# Nanobody variants against a RelE/ParE family toxin

A lone tyrosine is the only aromatic residue at this site on the type II toxin-antitoxin system RelE/ParE family toxin from Methanomicrobiales. It sits on a helical surface that adjoins a short strand. All structures and outcomes here are computed rather than measured, with each effect judged by comparing predicted interfaces.

Target sequence: MGLYEILVKAGAEKDITRLPYDVVPRILKKIEALSETPIPHGARKVSGTESLYRIRAGDYRIIYEVSHERRQITIVYVRHRHSAYRRL

Starting nanobody: QVQLQESGGGLVQPGGSLRLSCAASGFTFEIRWMSWVRQAPGEGREWVSSINPSLGNTYYDDSVKGRFTIARDNVKNTLYLLMDSLKSDDTAVYYCTTFYRDPALGLYRLVWGQGTQVTVSS

Modelled complex:
Amino acid sequence: MGLYEILVKAGAEKDITRLPYDVVPRILKKIEALSETPIPHGARKVSGTESLYRIRAGDYRIIYEVSHERRQITIVYVRHRHSAYRRL
Amino acid sequence: QVQLQESGGGLVQPGGSLRLSCAASGFTFEIRWMSWVRQAPGEGREWVSSINPSLGNTYYDDSVKGRFTIARDNVKNTLYLLMDSLKSDDTAVYYCTTFYRDPALGLYRLVWGQGTQVTVSS
């Protein structure tokens, strides 16, 4: 089965802590599911990159990096979809 | 080294109750997101509940709201899941998970315990 290891940048951990109460469950479910399916339906590759992806959870996006070689996922940001700072 | 060990699973009738425990070593509970995740036979893993490191806010999947309670005891370094009104759909292996900080990189790792079996059958 080969689950992917989930890593979380400190900035992303802080992003999760600041989320509205009702949003947190959706975000945690999405992150957990990535360990089995690193590129789920609805995932979109970030333009100009080979390894960055984004997925939606309501009005929020989870930006993450996939390394198939290391079998790792690194959660980079969790931001509102209209945020000017949603890149890296 | 971070280690998580779950206990408290067992066989229970529908409508019954169980209390799961997760003992943690190698880190300080009060600063970590802690979660319960379950996996039924032949299915993927499902997030169940989490507790926030800052304010101790608790979060639940809709399927368990009102029936399950997550709690932690920072003195004993133990996370609990109090499960009431159990249904057959709750049958699964229950895992404790946490984000553990990798000191070399300043990144958090999602670490898992070995799991404890909960079986709800009539």
């Amino acid at each position: 089965m080969g689950l992917y290891e989930i890593l979380v940048k400190a900035g992303a951990e802080k992003d999760i802590t600041r989320l509205p109460y009702d949003v947190v469950p959706r975000i945690l479910k999405k992150i957990e599911a990535l360990s089995e399916t690193p590129i789920p339906h609805g995932a979109r590759k970030v333009s100009g990159t080979e390894s960055l992806y984004r997925i939606r959870a309501g009005d929020y996006r989870i930006i993450y990096e996939v390394s198939h070689e290391r079998r790792q996922i690194t959660i980079v940001y969790v931001r509102h979809r209209h945020s000017a700072y949603r890149r890296l | 080294q971070v280690q998580l060990q779950e206990s408290g699973g067992g066989l229970v009738q529908p409508g019954g109750s169980l209390r799961l425990s997760c003992a943690a070593s190698g880190f300080t509970f009060e600063i970590r997101w802690m979660s319960w995740v379950r996996q039924a036979p032949g299915e993927g893993r499902e997030w169940v509940s989490s507790i926030n490191p800052s304010l101790g806010n608790t979060y639940y999947d809709d399927s368990v709201k009102g029936r399950f309670t997550i709690a932690r005891d920072n003195v004993k370094n133990t996370l609990y899941l109090l499960m009431d009104s159990l249904k057959s759909d709750d049958t699964a292996v229950y895992y404790c998970t946490t984000f553990y900080r990798d000191p070399a990189l300043g990144l958090y790792r999602l670490v898992w315990g070995q799991g404890t079996q909960v079986t709800v059958s009539s």

Numbering is sequential along each chain and follows no antibody scheme. Every edit is made to the template, the best binder so far.

1. W33I replaces a CDR1 tryptophan that hydrogen-bonds to target Glu13 and Thr17 and rests against Ile16, Val24 and Leu28. The mutant ranks lower. Isoleucine reaches only target Ile16 and Thr17, and probably lacks both the breadth and the hydrogen-bond donor that suit the indole to this partly polar surface.

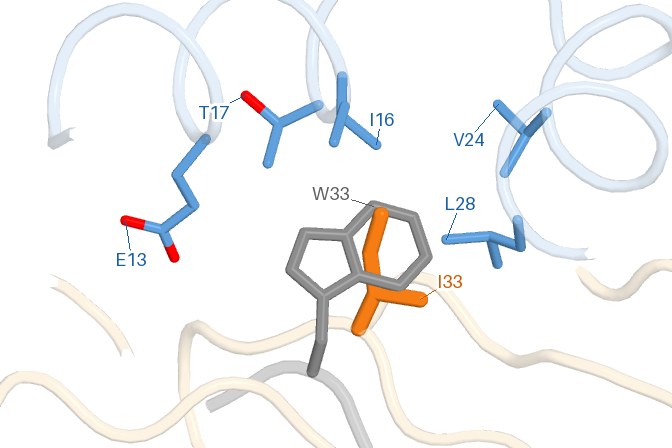
W33I, with the old side chain gray, the new one orange, and target Glu13, Ile16, Thr17, Val24 and Leu28 blue. Throughout, dashed lines are the polar contacts of just the one model drawn; the text goes by what most predictions agree on, which may be fewer bonds.

2. Y59V and F99V shorten two aromatic residues: CDR2 Tyr59, which lies against the target's Tyr21, Val24 and Pro25, and CDR3 Phe99, which touches target Val8. The mutant is predicted to bind far worse. It cannot be placed reliably on the target, so its contacts are unknown. Lost aromatic surface is a plausible cause, at either position or both.

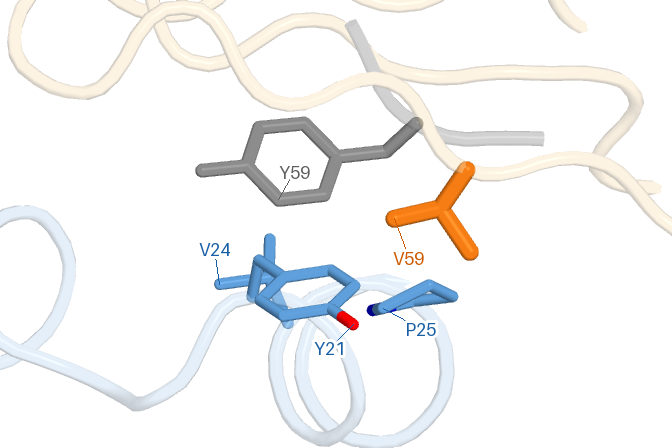
Y59V with target Tyr21, Val24 and Pro25.

3. P53V changes a CDR2 proline that has no consistent contact with the target. This mutant ranks higher and becomes the template. Valine makes no stable contact either, but binder Asn52 now hydrogen-bonds to target Thr17 and binder Leu55 leans against it, while binder Trp33 loses its bond there. Removing proline's backbone constraint may let its neighbours settle onto the helix.

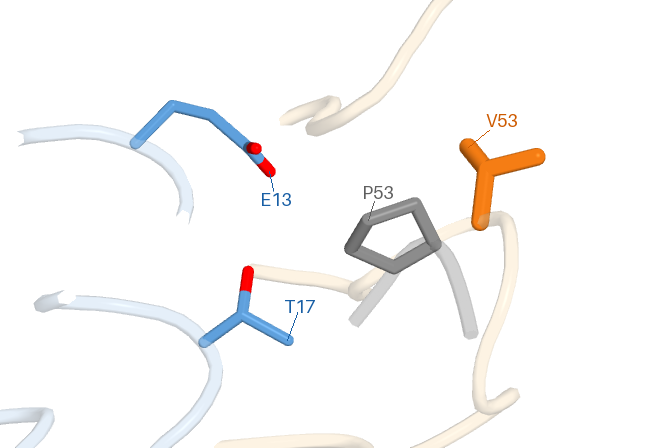
P53V with target Glu13 and Thr17.

4. N52I replaces the CDR2 asparagine that hydrogen-bonds to target Thr17. The edit is predicted to be damaging. Isoleucine only grazes target Thr17 and Val24. Binder Arg32 gains a salt bridge to target Glu13, but binder Trp33 loses its hydrogen bond there, and binder Leu55 leaves target Thr17. Branching close to the backbone may disturb these neighbours.

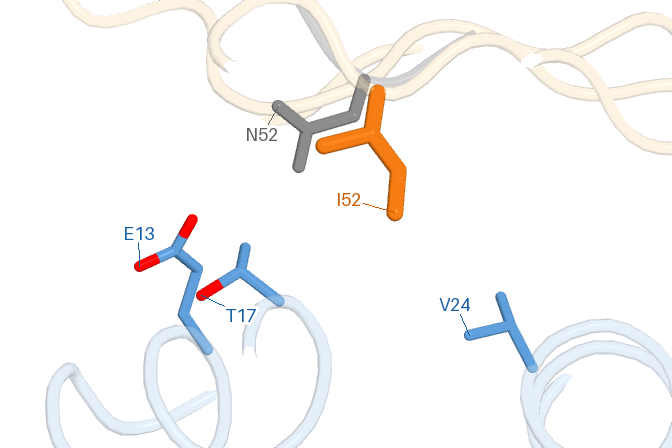
N52I with target Glu13, Thr17 and Val24.

5. N52L and R109F replace the same asparagine and a CDR3 arginine that forms a salt bridge with target Glu5 and touches Leu7. The pair underperforms badly in silico. Binder Leu52 finds no lasting contact, Phe109 meets target Glu5 and Leu7 without a complementary charge, and binder Trp33 again loses its bond to target Glu13. These polar losses may explain the drop, but the edits' shares are unresolved.

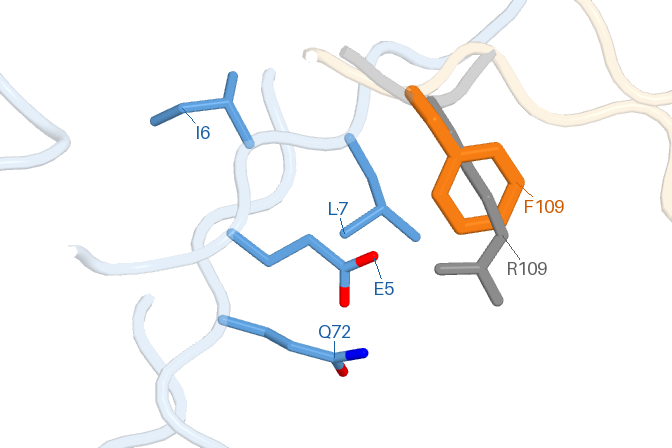
R109F with target Glu5, Ile6, Leu7 and Gln72.

6. R32Y and F99R alter CDR1 Arg32, which touches target Glu13, and CDR3 Phe99, which touches target Val8. The mutant ranks lower. Binder Tyr32 makes no regular contact, while Arg99 forms a salt bridge with target Glu13. That gain apparently fails to offset the losses, which include binder Trp33's packing against the glutamate and binder Asn52's bond to target Thr17.

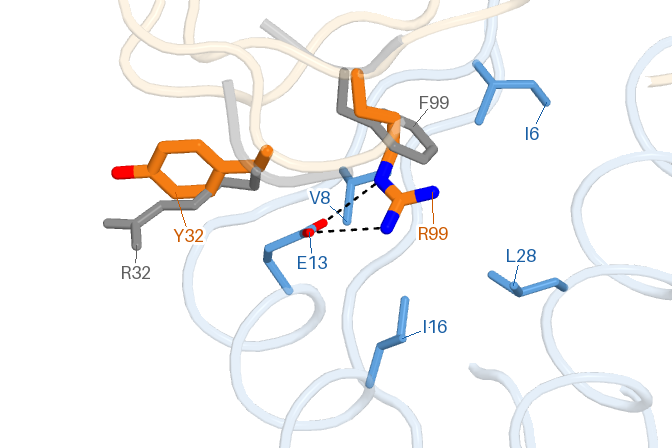
F99R and R32Y with target Ile6, Val8, Glu13, Ile16 and Leu28.

7. N52H and Y59Q change the CDR2 asparagine bonded to target Thr17 and the tyrosine covering target Tyr21, Val24 and Pro25. Predicted binding is much worse. Histidine makes no stable contact, glutamine retains only target Pro25, and binder Trp33 disengages from target Glu13. A flexible amide probably covers this nonpolar patch poorly, although either edit could contribute.

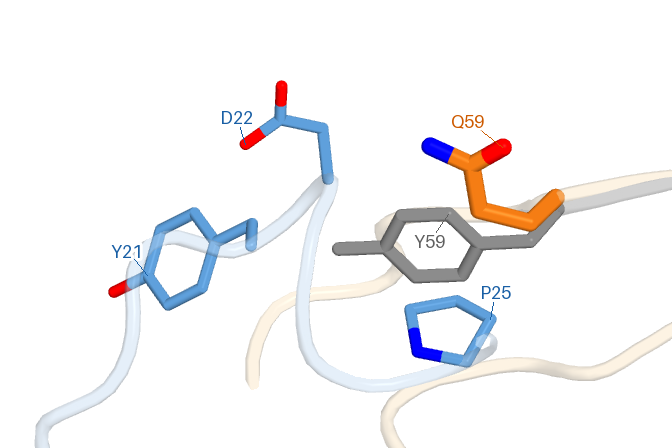
Y59Q, with the old binder laid onto the new pose, beside target Tyr21, Asp22 and Pro25.

8. W33E puts glutamate in place of the tryptophan that bonds to target Glu13 and covers Ile16, Val24 and Leu28. The mutant ranks far lower. The new side chain merely brushes target Leu28, and binder Asn52 and Leu55 both lose target Thr17. The likely cost is twofold: hydrophobic coverage disappears, and a negative charge arrives near target Glu13.

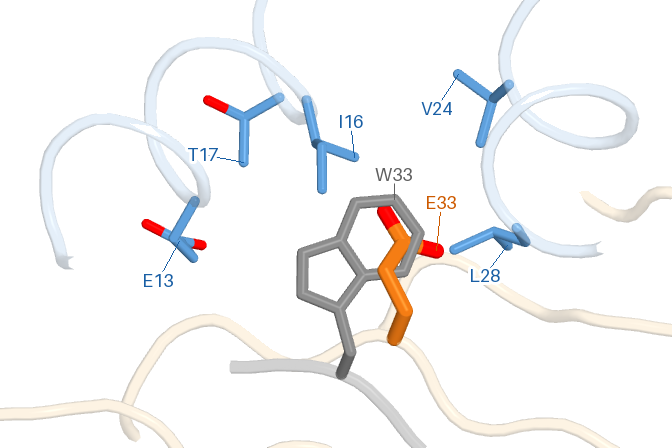
W33E with target Glu13, Ile16, Thr17, Val24 and Leu28.

9. R32K and F99W replace the arginine beside target Glu13 and the phenylalanine on target Val8. The mutant is predicted to bind far better, and both edits enter the template. Lysine keeps the arginine's contact, whereas tryptophan spans target Val8, Glu13, Ile16 and Leu28. The larger ring plausibly fills space between the strand and helices, though its effect is not separated from the lysine's.

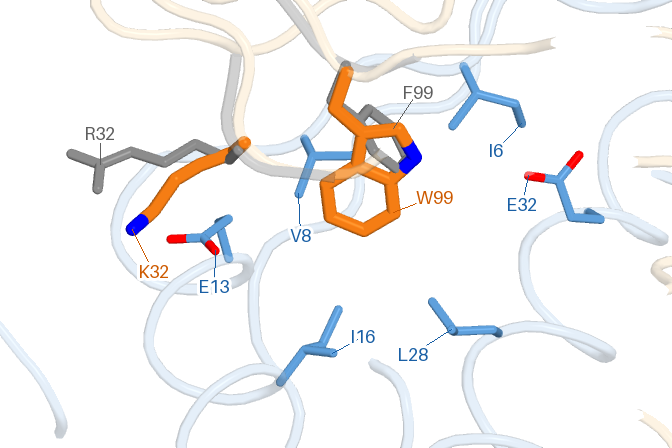
F99W and R32K with target Ile6, Val8, Glu13, Ile16, Leu28 and Glu32.

10. R101Y changes a CDR3 arginine that makes no sustained target contact. The ranking is essentially unchanged, and the template stays. Tyrosine is similarly unengaged, which may explain the indifference, although binder Leu107 loses touch with target Lys9.

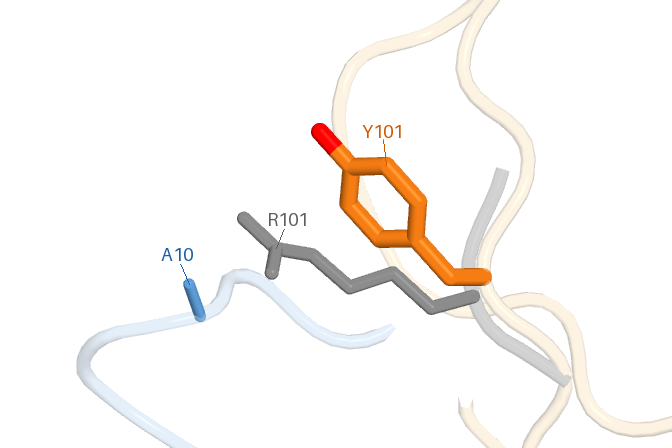
R101Y with target Ala10.

11. Y59I replaces the tyrosine lying across target Tyr21, Val24 and Pro25. The edit is predicted to be severely damaging. Isoleucine keeps target Val24 and Pro25 but misses Tyr21. Farther away, binder Trp33 loses target Glu13 and binder Val37 loses target Glu32. Hydrophobicity alone seems insufficient here, and the ring's reach may help orient the whole nanobody.

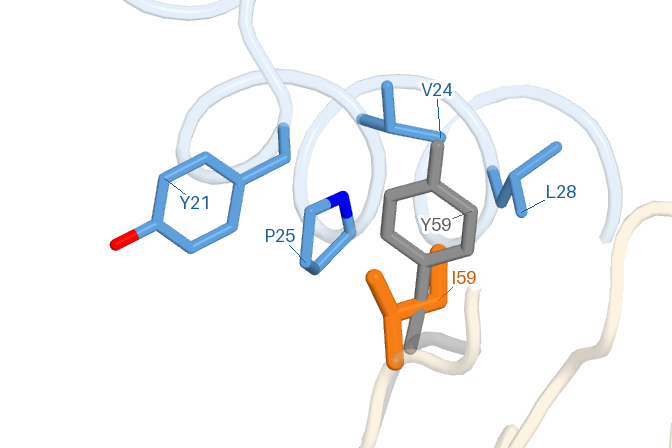
Y59I with target Tyr21, Val24, Pro25 and Leu28.

12. L107I moves the branch point of a CDR3 side chain resting on target Leu7 and Lys9. The edit is predicted to be tolerated, but is not carried forward. Isoleucine touches the same residues, suggesting that this side of the strand demands no exact shape.

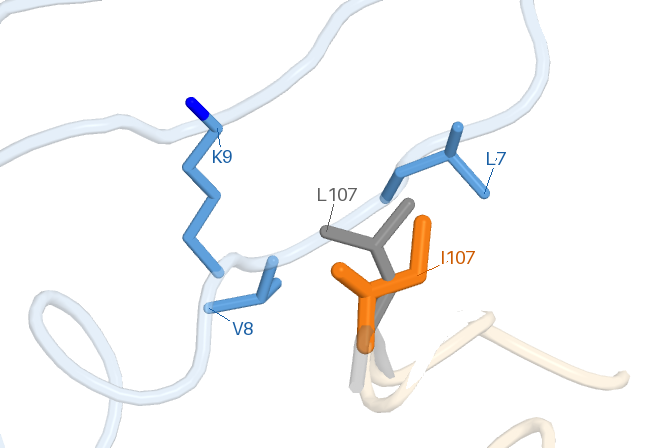
L107I with target Leu7, Val8 and Lys9.

13. L107W enlarges the same leucine over target Leu7 and Lys9. This mutant ranks about level with the template, which is retained. Tryptophan keeps target Lys9 and trades Leu7 for Thr74, so the gain and loss may roughly cancel.

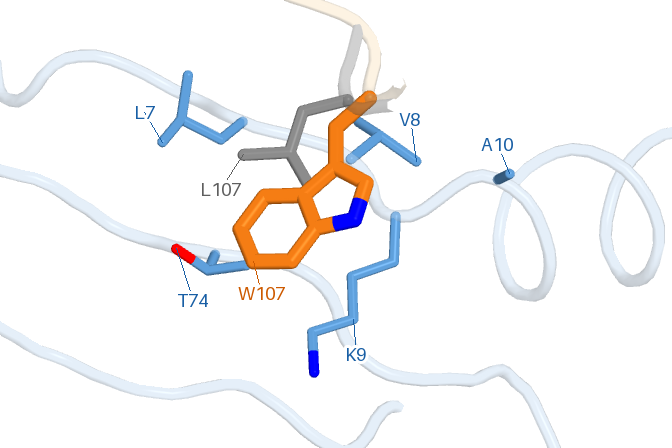
L107W with target Leu7, Val8, Lys9, Ala10 and Thr74.

14. Y108F removes the hydroxyl from a CDR3 tyrosine that pairs its backbone with target Val8 and touches Val8, Ala10 and Glu13. Predicted binding is about the same, and the edit is not kept. Phenylalanine preserves the backbone hydrogen bond and the packing against target Ala10 and Glu13, so the hydroxyl appears dispensable.

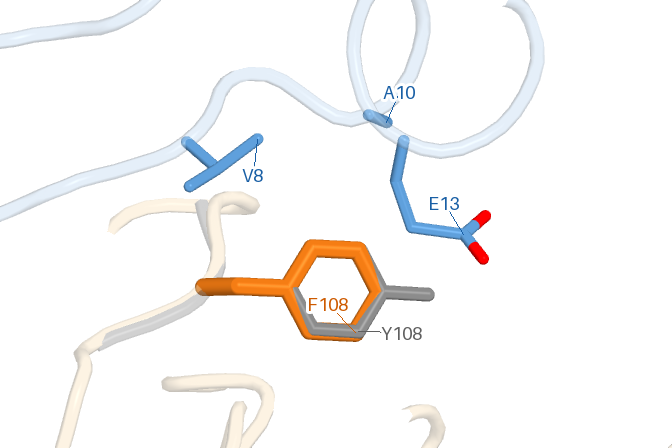
Y108F with target Val8, Ala10 and Glu13.

15. T97R, W99V and Y108W all fall in CDR3. Binder Thr97 has no regular contact, Trp99 spans target Val8, Glu13, Ile16 and Leu28, and binder Tyr108 lies along target Val8, Ala10 and Glu13. The mutant ranks far lower. Arginine gains a salt bridge to target Glu32 and the new tryptophan keeps the backbone pairing, but valine makes no lasting contact. Binder Trp33 also loses target Val24 and Leu28. A gap in the central packing is a likely cause, though no edit is isolated.

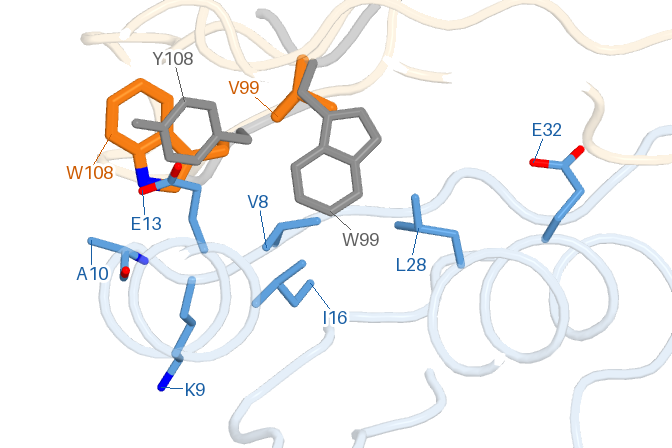
Y108W and W99V with target Val8, Lys9, Ala10, Glu13, Ile16, Leu28 and Glu32.

16. G106F adds a ring to a CDR3 glycine that only skims target Ala10. The effect is neutral in silico, leaving the template in place. A backbone hydrogen bond forms with target Ala10, but the ring finds no packing partner. The contacts do not explain why the added bond brings no benefit.

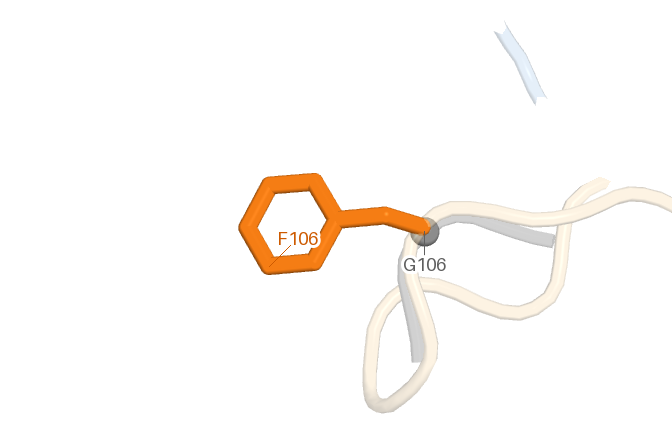
G106F, with no target residue close enough to be drawn.

17. K32S, R101Y and L110T change the CDR1 lysine touching target Glu13, the unengaged CDR3 arginine, and a CDR3 leucine that rests on target Ile6 and pairs with its backbone. The mutant outperforms the template in silico and replaces it. Serine still touches target Glu13, and tyrosine remains unengaged. Threonine keeps the pairing and adds a hydrogen bond to the backbone of target Ile6, while binder Trp33 regains its bond to target Thr17. These bonds may underlie the gain. R101Y alone was neutral, which points toward the other edits or the combination.

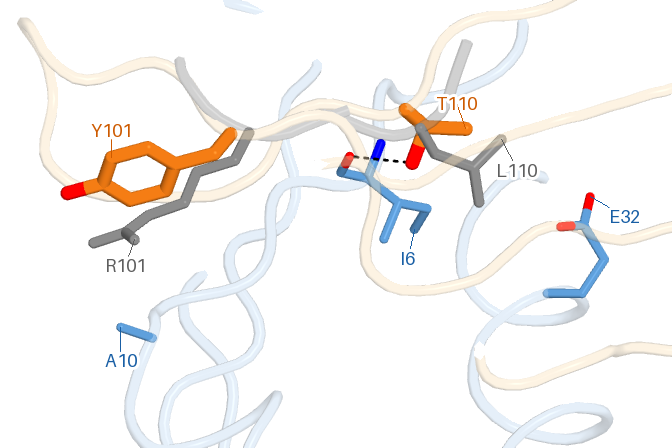
L110T and R101Y with target Ile6, Ala10 and Glu32.

18. N52L, now on its own, replaces the asparagine bonded to target Thr17. The mutant ranks about the same and is not adopted. Leucine lies against target Thr17. Binder Trp33 loses its bond there, but new contacts include binder Tyr59 with target Leu28 and binder Trp99 with target Ile31. Packing seems able to replace the hydrogen bonds. This casts suspicion on R109F in mutant 5, although that template was different.

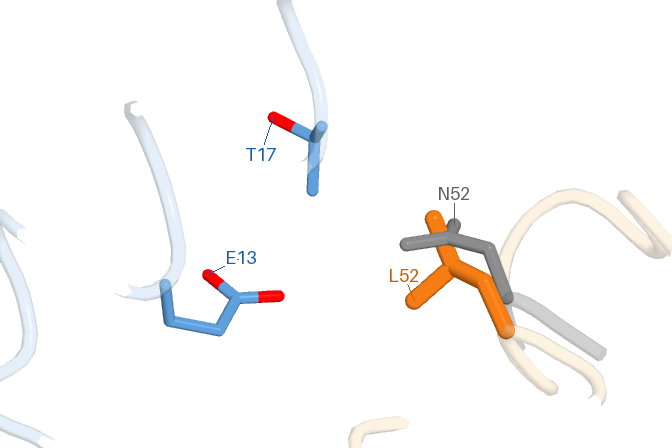
N52L with target Glu13 and Thr17.

The best design is mutant 17, which carries R32S, P53V, F99W, R101Y and L110T relative to the start. It ranks far higher than the starting nanobody, and its interface is predicted with confidence.

Final sequence: QVQLQESGGGLVQPGGSLRLSCAASGFTFEISWMSWVRQAPGEGREWVSSINVSLGNTYYDDSVKGRFTIARDNVKNTLYLLMDSLKSDDTAVYYCTTWYYDPALGLYRTVWGQGTQVTVSS

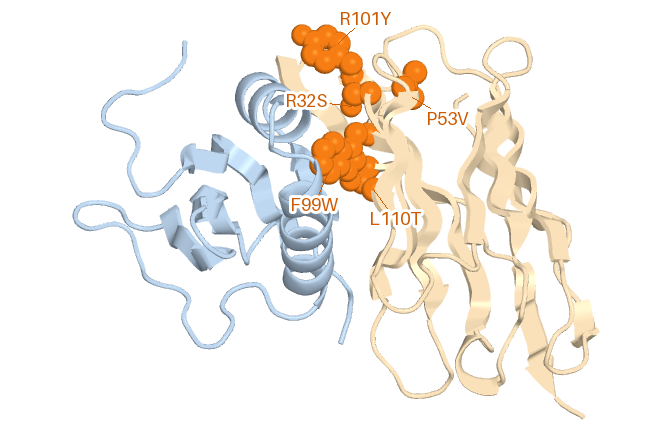
The final complex, with the target pale blue, the binder pale orange and side chains that differ from the start as orange spheres.

The predictions favor broad aromatic side chains over this target's helices. Binder Trp33 combines hydrophobic coverage with hydrogen bonds to target Glu13 and Thr17, binder Tyr59 reaches target Tyr21, and binder Trp99 bridges target Val8, Ile16 and Leu28. Framework Trp47 and Asp61, neither of them varied, add packing and a salt bridge at target Lys29.

Along the strand, the favored design pairs the backbones of binder positions 108 and 110 with target Val8 and Ile6, using tyrosine or phenylalanine at the former and threonine at the latter. Elsewhere in the binder, valine is preferred to proline at 53, position 52 accepts asparagine or leucine in the final template, and positions 101, 106 and 107 tolerate the replacements tried. The predictions argue against smaller, nonaromatic residues at binder positions 33 and 59, and against isoleucine at 52. Less directly, they also disfavor removing the ring at 99 or the arginine at 109.